Side-chain replacements in a minibinder against a Flavobacterium lipocalin-like protein

The target was a lipocalin-like domain-containing protein from Flavobacterium.

Target sequence: MSCSESDDNSSGSNSQLVNEVKTLMASGNWRVSNYFDDVNETSNYQNFVFRFNPAVNSVSVTGGNITASGTFSVVDSASNDDSISLDADFNLNFSLPAPASLIELSDDWDILSYNNNEVNLIDVSGGNGGTDLLTFTRIP

Starting binder sequence: QSFYDSISPSSQRLLRKLAKQLGLPEDYFERQRGRRPDPEIYRRLIAYARRLLEIEPGSPEAADLRDIIRAAERVLAQ

The two are predicted to dock like this:
Amino acid sequence: MSCSESDDNSSGSNSQLVNEVKTLMASGNWRVSNYFDDVNETSNYQNFVFRFNPAVNSVSVTGGNITASGTFSVVDSASNDDSISLDADFNLNFSLPAPASLIELSDDWDILSYNNNEVNLIDVSGGNGGTDLLTFTRIP
Amino acid sequence: QSFYDSISPSSQRLLRKLAKQLGLPEDYFERQRGRRPDPEIYRRLIAYARRLLEIEPGSPEAADLRDIIRAAERVLAQ
């Protein structure tokens, strides 16, 4: 007979989704396979390899002679997110001394879809920012 | 012509990211139309953009960074 309050099992609406995306990103190496910011800028990222560590909310990037680090997190979007995206946010931030191209990827991205090898992200800005697309694809 | 409207669309997109890096709302500079500039914010923006050019002089973003710097310098010169 166990009468314990389940005070640590209260999951948000998207805790399973959040954990699944974290687990996905934590393994393997990733590249940008699509970056659209008014024009397709994917080629600016063709040499960068991304490694994510959700346990410490970090991302590391190598490419050519570049080594940079930043932060990432996957969090519950809460029920007030009415976009067509999934209910988890993929937050990415690079700051100095990271190069400008990596800083440009910094945003609170919405997750459109994912599978074992690909994560599709979208950012819809109000005003005249337009819609940005970002895809990470696992390197085999 | 306002600071924001004086730079190219690609520079405007980069500027939104730089605003966030400075701890400002992403639309901060767009909302400054018709308002007196805060010179310290423009000095911080210039310093940040120059640092990015120092780190990667051949950056694909270099033209946009220079566009932003020139426009911000014009604000400070007024």
């Amino acid at each position: 007979m166990s009468c314990s309050e389940s005070d640590d099992n209260s999951s948000g609406s998207n805790s399973q989704l959040v954990n699944e995306v974290k687990t996905l990103m934590a393994s393997g190496n990733w590249r940008v396979s699509n970056y659209f910011d008014d024009v397709n800028e994917t080629s600016n990222y063709q040499n960068f390899v991304f490694r994510f560590n959700p346990a410490v909310n970090s991302v590391s990037v190598t490419g050519g002679n570049i080594t940079a680090s930043g932060t990432f997190s996957v969090v519950d979007s809460a029920s007030n997110d009415d976009s067509i995206s999934l209910d988890a946010d993929f937050n990415l931030n690079f700051s100095l001394p990271a190069p400008a191209s990596l800083i440009e990827l910094s945003d609170d991205w919405d997750i459109l879809s994912y599978n074992n090898n690909e994560v599709n992200l979208i950012d819809v800005s109000g005003g005249n920012g337009g819609t940005d697309l970002l895809t990470f694809t696992r390197i085999p | 012509q306002s600071f924001y409207d004086s730079i190219s669309p690609s520079s405007q997109r980069l500027l939104r990211k730089l605003a966030k890096q400075l701890g400002l709302p992403e639309d901060y500079f767009e909302r400054q139309r018709g308002r007196r500039p805060d010179p310290e914010i423009y000095r911080r923006l210039i310093a940040y953009a120059r640092r990015l050019l120092e780190i990667e002089p051949g950056s694909p973003e270099a033209a946009d960074l220079r566009d932003i710097i020139r426009a911000a310098e014009r604000v400070l010169a007024q």

The structures and binding effects described here, however plausible, were computed rather than measured.

Once Tyr48Met/Glu56Tyr/Glu61Asp was made, the binder was predicted to grip the target far more loosely than the starting design, the first parent sequence. In the parent, Tyr48 in helix 3 lay against target Leu96 and Ile103 and hydrogen bonded to the Leu96 backbone. Loop residue Glu56 touched target Pro99, and Glu61 in helix 4 touched target Ala100 and Ser101. The variant could not be placed reliably on the target, and no single replacement could be blamed.

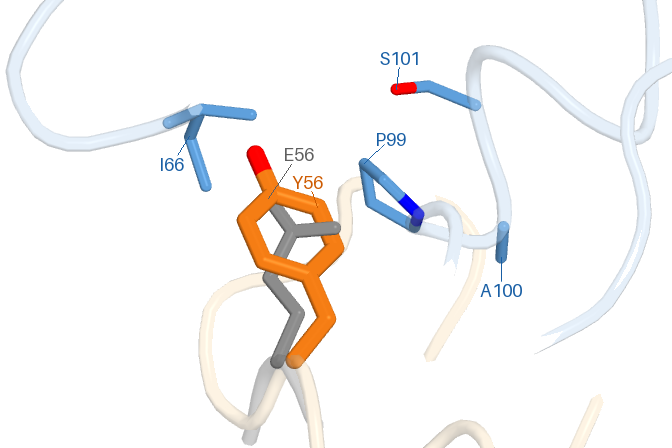
Glu56Tyr laid onto the parent's pose near target Ile66, Pro99, Ala100 and Ser101, with the old side chain gray, the new one orange and target residues blue. In every panel, a dashed line is a polar contact in that particular model; the discussion ignores those that don't recur across predictions.

Predicted binding after Tyr48Phe alone was weaker. Phenylalanine retained the ring but lacked the hydroxyl, so losing the hydrogen bond to the backbone of target Leu96 was a plausible cause, although there was no dependable bound model to confirm it.

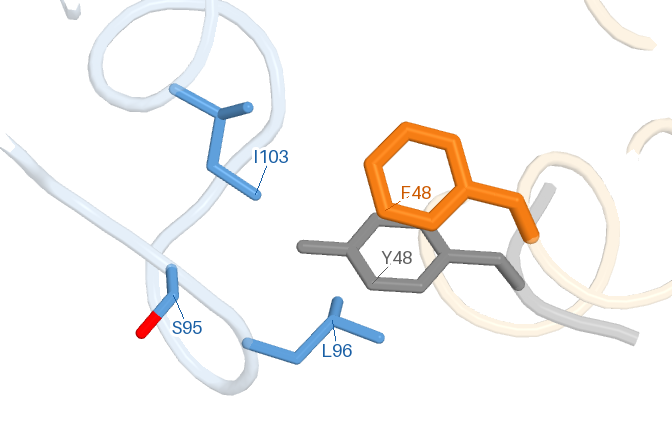
Tyr48Phe beside target Ser95, Leu96 and Ile103.

The Lys20Arg/Tyr48Phe variant was expected to lose affinity. Arg20 in helix 1 preserved the salt bridge to target Asp107, and binder Ile55 gained a contact with target Pro99. Phe48 still rested on target Leu96 and Ile103 but made no hydrogen bond, again suggesting that the hydroxyl mattered in this parent.

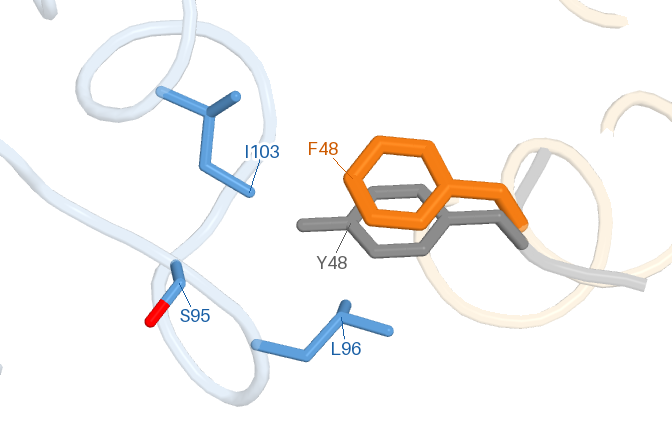
Tyr48Phe from the double replacement, with target Ser95, Leu96 and Ile103.

The binder bearing Glu61Gln outperformed the parent sequence in the predictions. Glu61 had held a negative charge close to target Glu104. Glutamine, similar in size but neutral, kept the contacts with target Ala100 and Ser101 and added hydrogen bonds to Glu104 and the Ser101 backbone. An amide can donate hydrogen bonds where a carboxylate cannot, so the replacement probably turned a repulsion into an attraction. This variant became the parent sequence.

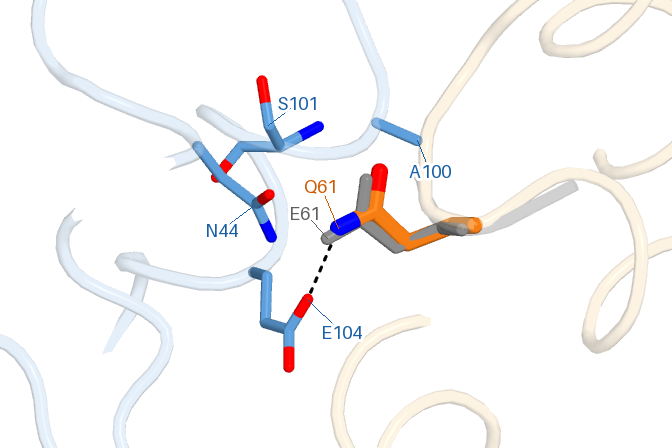
Glu61Gln among target Asn44, Ala100, Ser101 and Glu104.

The binder with Lys17Arg was computed to bind less well than its parent. Lys17 in helix 1 had touched target Glu104, hydrogen bonded to the Ser106 backbone and paired with Asp107. Arginine moved the hydrogen bond to the Glu104 backbone and paired with both Asp107 and Asp132, while binder Arg13 gained a salt bridge to target Glu41. These apparently favorable contacts did not explain the loss.

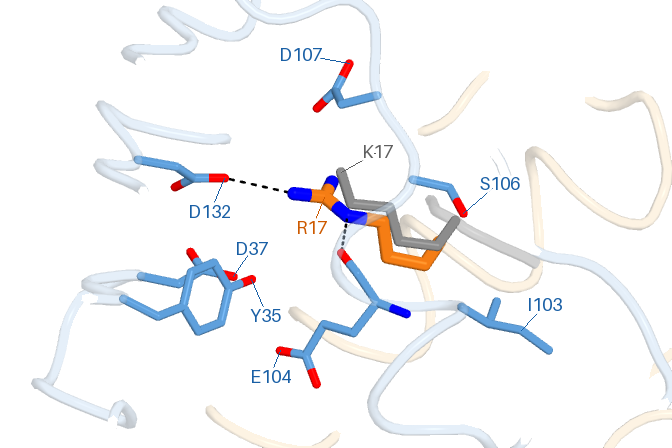
Lys17Arg with target Glu104, Ser106, Asp107 and Asp132.

Lys17Arg/Ser59Ala was a predicted improvement, and both replacements were carried forward. Arg17 made the same contacts as in the preceding variant. Binder loop residue Ser59 had only grazed target Ala100, and alanine made no lasting contact. Since Lys17Arg alone had done worse, the comparison pointed to Ser59Ala, at least alongside arginine. It may have altered the loop's conformation, but the contacts offered no explanation.

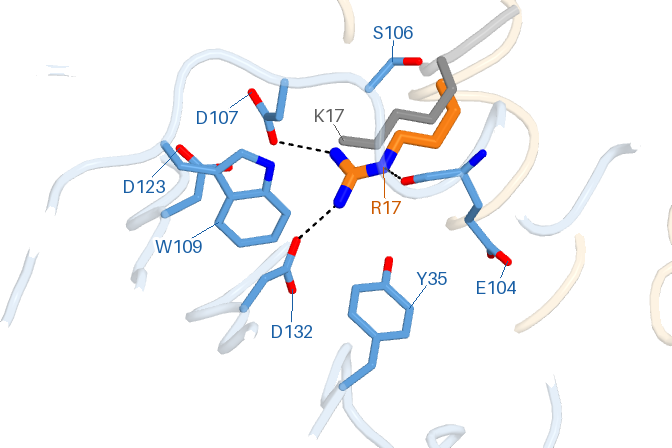
Lys17Arg from the double replacement, near target Glu104, Ser106, Asp107 and Asp132.

With Arg13Lys/Arg51Asn in place, the modelled grip was looser than the new parent's. Lys13 in helix 1 retained the contacts with target Asp37 and Asp38, including a hydrogen bond to the Asp37 backbone, but lost the salt bridge to Asp38. Asn51 in helix 3 still touched target Leu96. The missing ion pair, or the removal of a positive charge against an acidic target, could have been responsible.

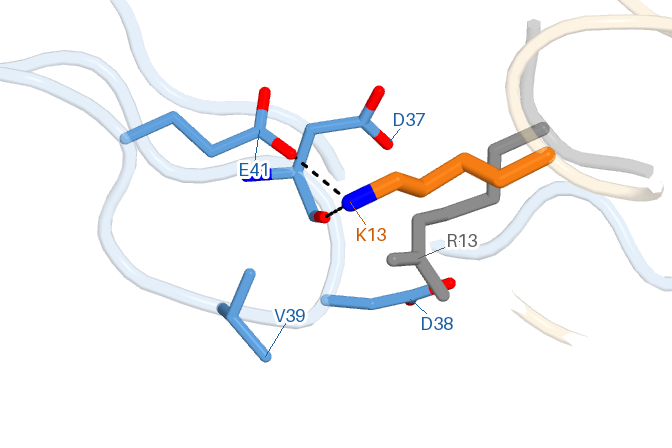
Arg13Lys beside target Asp37, Asp38, Val39 and Glu41.

Computed binding after Tyr4Gln/Arg17Ala was about the same, and the parent sequence was retained. Loop position 4 lost its hydrogen bond to target Asn128. Ala17 touched target Ile103 but gave up arginine's hydrogen bond and salt bridges. Meanwhile binder Arg13 traded its bonds to target Asp37 and Asp38 for contacts with Tyr35 and Glu104 and a salt bridge to Asp107. This arginine, one helical turn away, may have covered for the one removed.

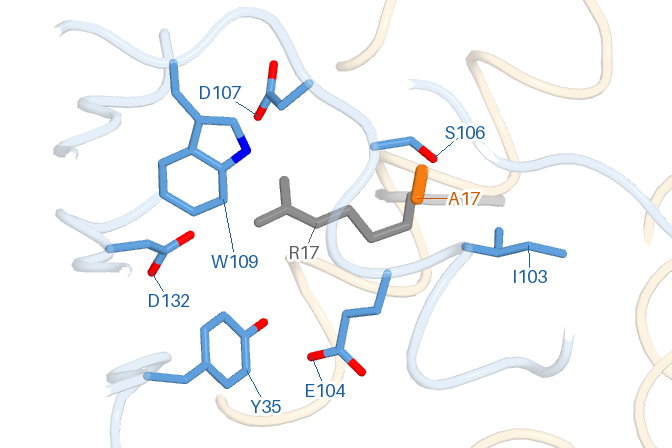
Arg17Ala with target Tyr35, Ile103, Glu104, Asp107 and Asp132.

The Pro60Leu/Gln61Leu variant was predicted to suffer a large loss of affinity. Leu60 touched target Asn44, as proline had. Leu61 lay against target Ala100, Ser101 and Glu104 but could not reproduce glutamine's hydrogen bonds to the latter two. Covering polar groups without giving them partners was a likely cost, and removing proline may also have loosened the binder's loop.

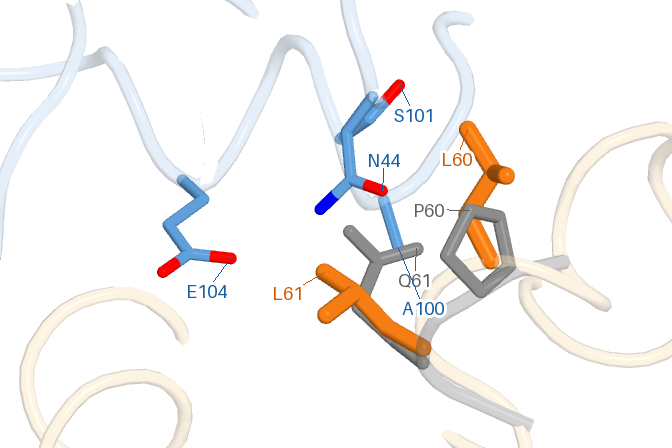
Pro60Leu/Gln61Leu near target Asn44, Ala100, Ser101 and Glu104.

The binder bearing Tyr4His/Arg17Lys/Glu56Ile fell far short of the parent sequence in predicted binding. In the parent, Tyr4 bonded to target Asn128, Arg17 engaged target Glu104, Asp107 and Asp132, and Glu56 merely brushed target Pro99 and Ala100. No trustworthy arrangement of the complex emerged, so the loss could not be traced to a particular contact.

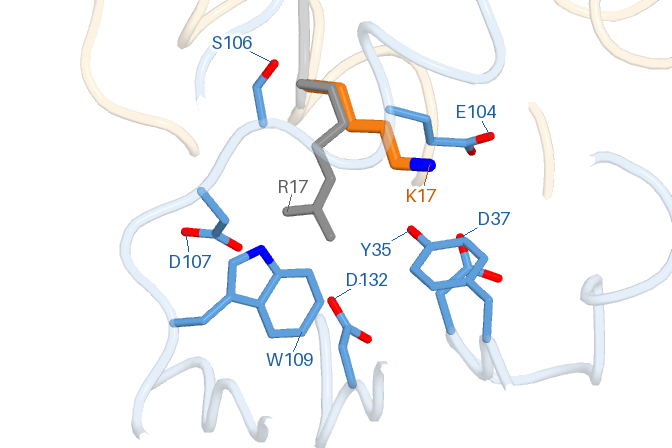
Arg17Lys laid onto the parent's pose, with target Glu104, Asp107 and Asp132.

The binder with Lys20Phe was expected to underperform its parent. The ring lay against target Ser106 and Asp107, but the salt bridge to Asp107 was gone. Binder Gln21 gained a hydrogen bond to target Ser106, while binder Glu26 came near the like charges of target Asp107 and Asp123. This acidic patch appeared to suit a positive side chain better than an aromatic one.

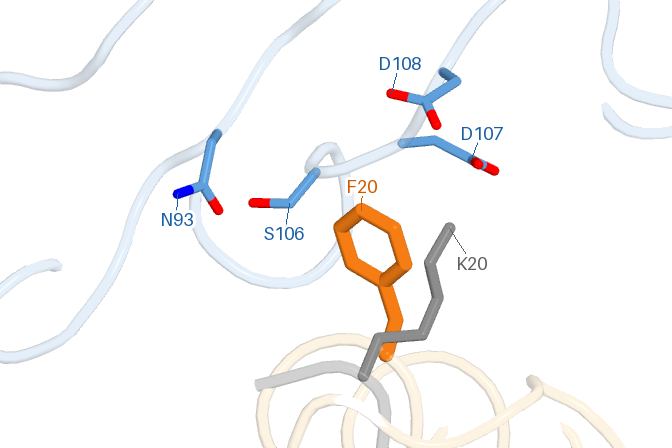
Lys20Phe beside target Asn93, Ser106, Asp107 and Asp108.

Arg51Leu was a predicted impairment. Leucine touched target Leu96 just as arginine had, but binder Arg13 and Gln21 lost their hydrogen bonds to the backbones of target Asp37 and Phe94, respectively. A hydrophobic neighbor was thus no guarantee that leucine would help; arginine's reach or charge may have helped seat the binder as a whole.

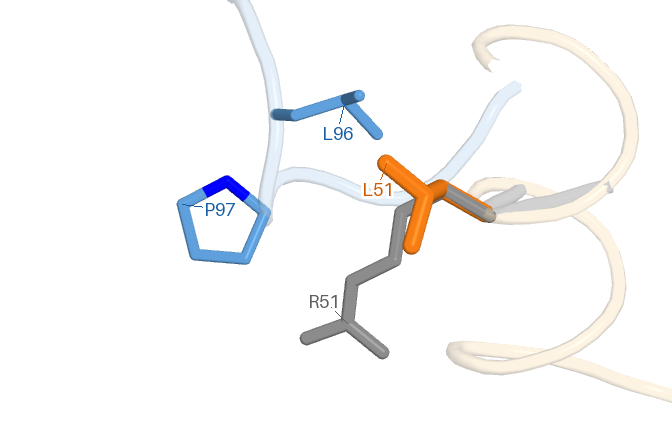
Arg51Leu next to target Leu96 and Pro97.

Once Arg17His/Leu45Ile/Tyr48Phe was made, the binder was predicted to grip more tightly, and it became the parent sequence. His17 gave up the salt bridges to target Asp107 and Asp132, kept the packing and backbone hydrogen bond with Glu104, and bonded to Asp37, whose backbone lost its bond to binder Arg13. Position 45 in helix 3 had no persistent target contact before or after. Binder Ile55 gained a contact with target Pro99, and binder Glu56 with target Ile66.

Phe48 stayed against target Leu96 and Ile103. In the immediate parent, Tyr48 had no longer made its original hydrogen bond, which may explain why the hydroxyl could now be spared. None of the three replacements could be credited separately.

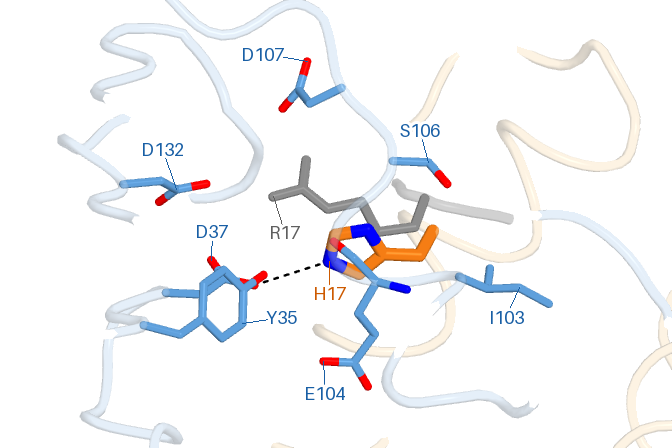
Arg17His among target Asp37, Glu104, Asp107 and Asp132.

Modelled binding after His17Lys/Gln61Asn was much weaker. In the parent, His17 hydrogen bonded to target Asp37 and Glu104, while Gln61 touched target Ala100 and bonded to Ser101. Asparagine, one methylene shorter, might have failed to reach, but the variant's position on the target was too uncertain to show this.

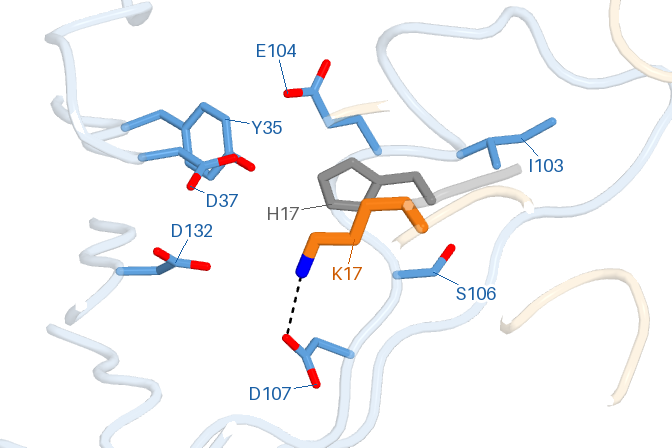
His17Lys from the double replacement, near target Asp37, Glu104, Asp107 and Asp132.

The Arg13Phe/His17Lys/Gln21Met variant was computed to lose a great deal of affinity and had no well-defined binding mode. All three replacements lay along helix 1. Arg13 had touched target Asp38, and Gln21 had nestled against target Ser95 and Ile103 while bonding to the Phe94 backbone. Methionine could not donate that hydrogen bond, and phenylalanine removed a positive charge beside acidic residues, so either could have contributed.

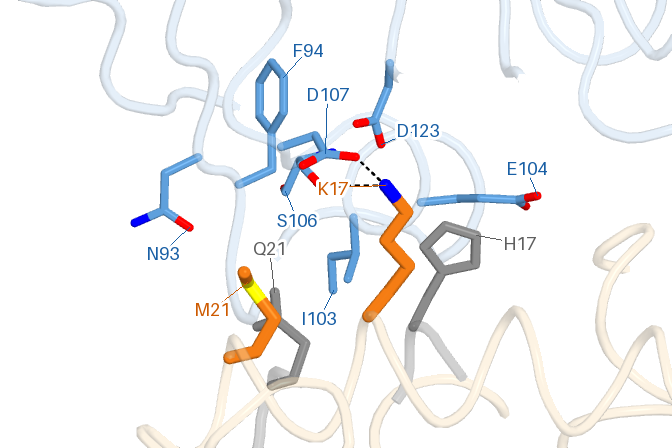
His17Lys/Gln21Met with target Asn93, Phe94, Ile103 and Glu104.

The binder bearing Arg16Lys/Leu52Phe underperformed the parent sequence by a wide predicted margin. Position 16 in helix 1 went from no regular contact to a glancing one with target Ser125. Phe52 in helix 3 kept leucine's contacts with target Leu96, Pro99 and Ala100 and also reached Ile103. However, binder Phe48 lost target Ile103, and binder Glu56 lost target Ile66. The larger ring may have crowded an already fitted patch, although it was not tested alone.

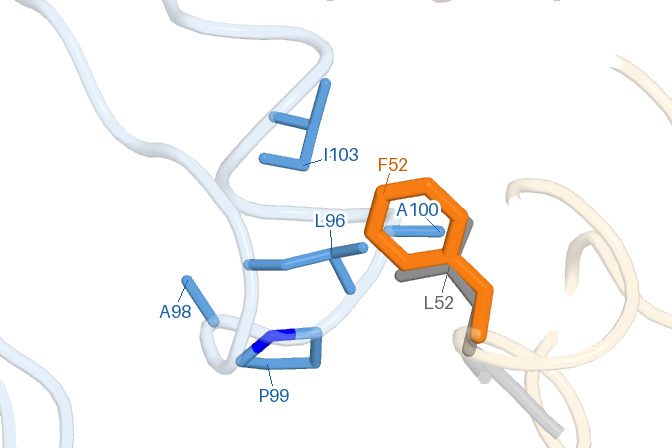
Leu52Phe against target Leu96, Pro99, Ala100 and Ile103.

The binder with His17Lys alone roughly matched its parent in predicted binding and was not carried forward. Lysine still touched target Glu104 and exchanged histidine's hydrogen bonds for salt bridges to Asp37 and Asp132, while binder Gln21 lost its contacts with target Phe94 and Ser95. Gains and losses seemingly cancelled. The two earlier large losses involving His17Lys therefore probably depended on the accompanying replacements.

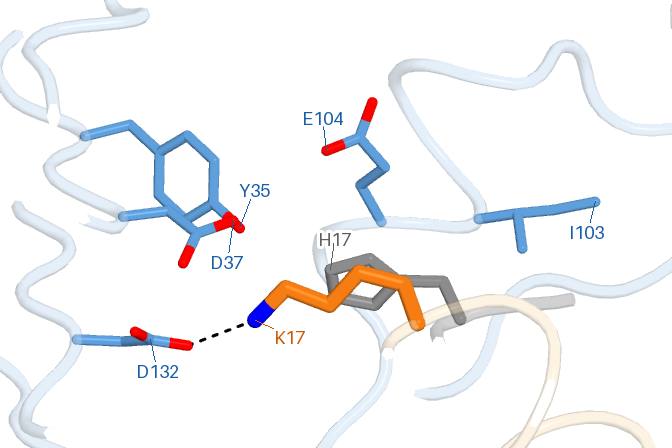
His17Lys with target Tyr35, Asp37, Ile103, Glu104 and Asp132.

The best design overall carried Lys17His/Leu45Ile/Tyr48Phe/Ser59Ala/Glu61Gln. Its interface was modelled with confidence, and it was predicted to bind far better than the starting design.

Final binder sequence: QSFYDSISPSSQRLLRHLAKQLGLPEDYFERQRGRRPDPEIYRRIIAFARRLLEIEPGAPQAADLRDIIRAAERVLAQ

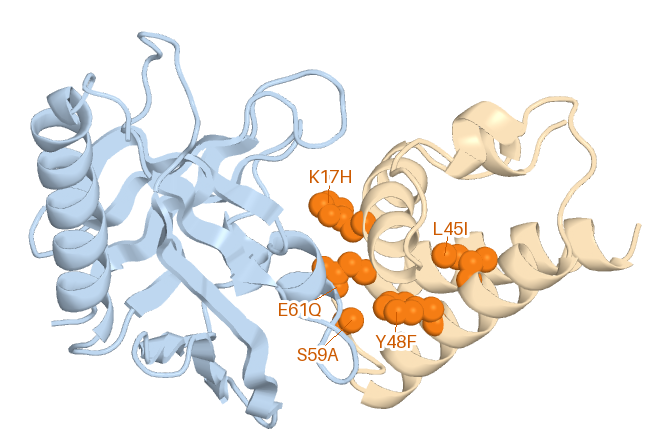
The whole final complex, with the target pale blue, the binder pale orange and side chains that differ from the start as orange spheres.

The predictions favored a binder that covered the target's hydrophobic Leu96, Pro97, Pro99, Ala100 and Ile103 with helix 3 residues Phe48, Arg51, Leu52 and Ile55. They supported an aromatic ring at 48, with the hydroxyl's value apparently depending on context, along with arginine at 51 and leucine at 52.

Along binder helix 1, they favored positive or hydrogen-bonding side chains: Arg13 beside target Asp38, Lys20 paired with target Asp107, and Gln21 reaching the backbone of target Phe94. Position 17 was more tolerant, with histidine and lysine about equal in the final background. The clearest single gain came from neutral glutamine at binder position 61, facing target Ser101 and Glu104, and the preferred loop before it held Ala59 and Pro60.

The predictions argued against an acidic side chain at binder position 61, phenylalanine at 20 and leucine at 51. On the evidence of combined replacements only, they also discouraged leucine or asparagine at 61, extra bulk at 52, and hydrophobic residues at 13 and 21.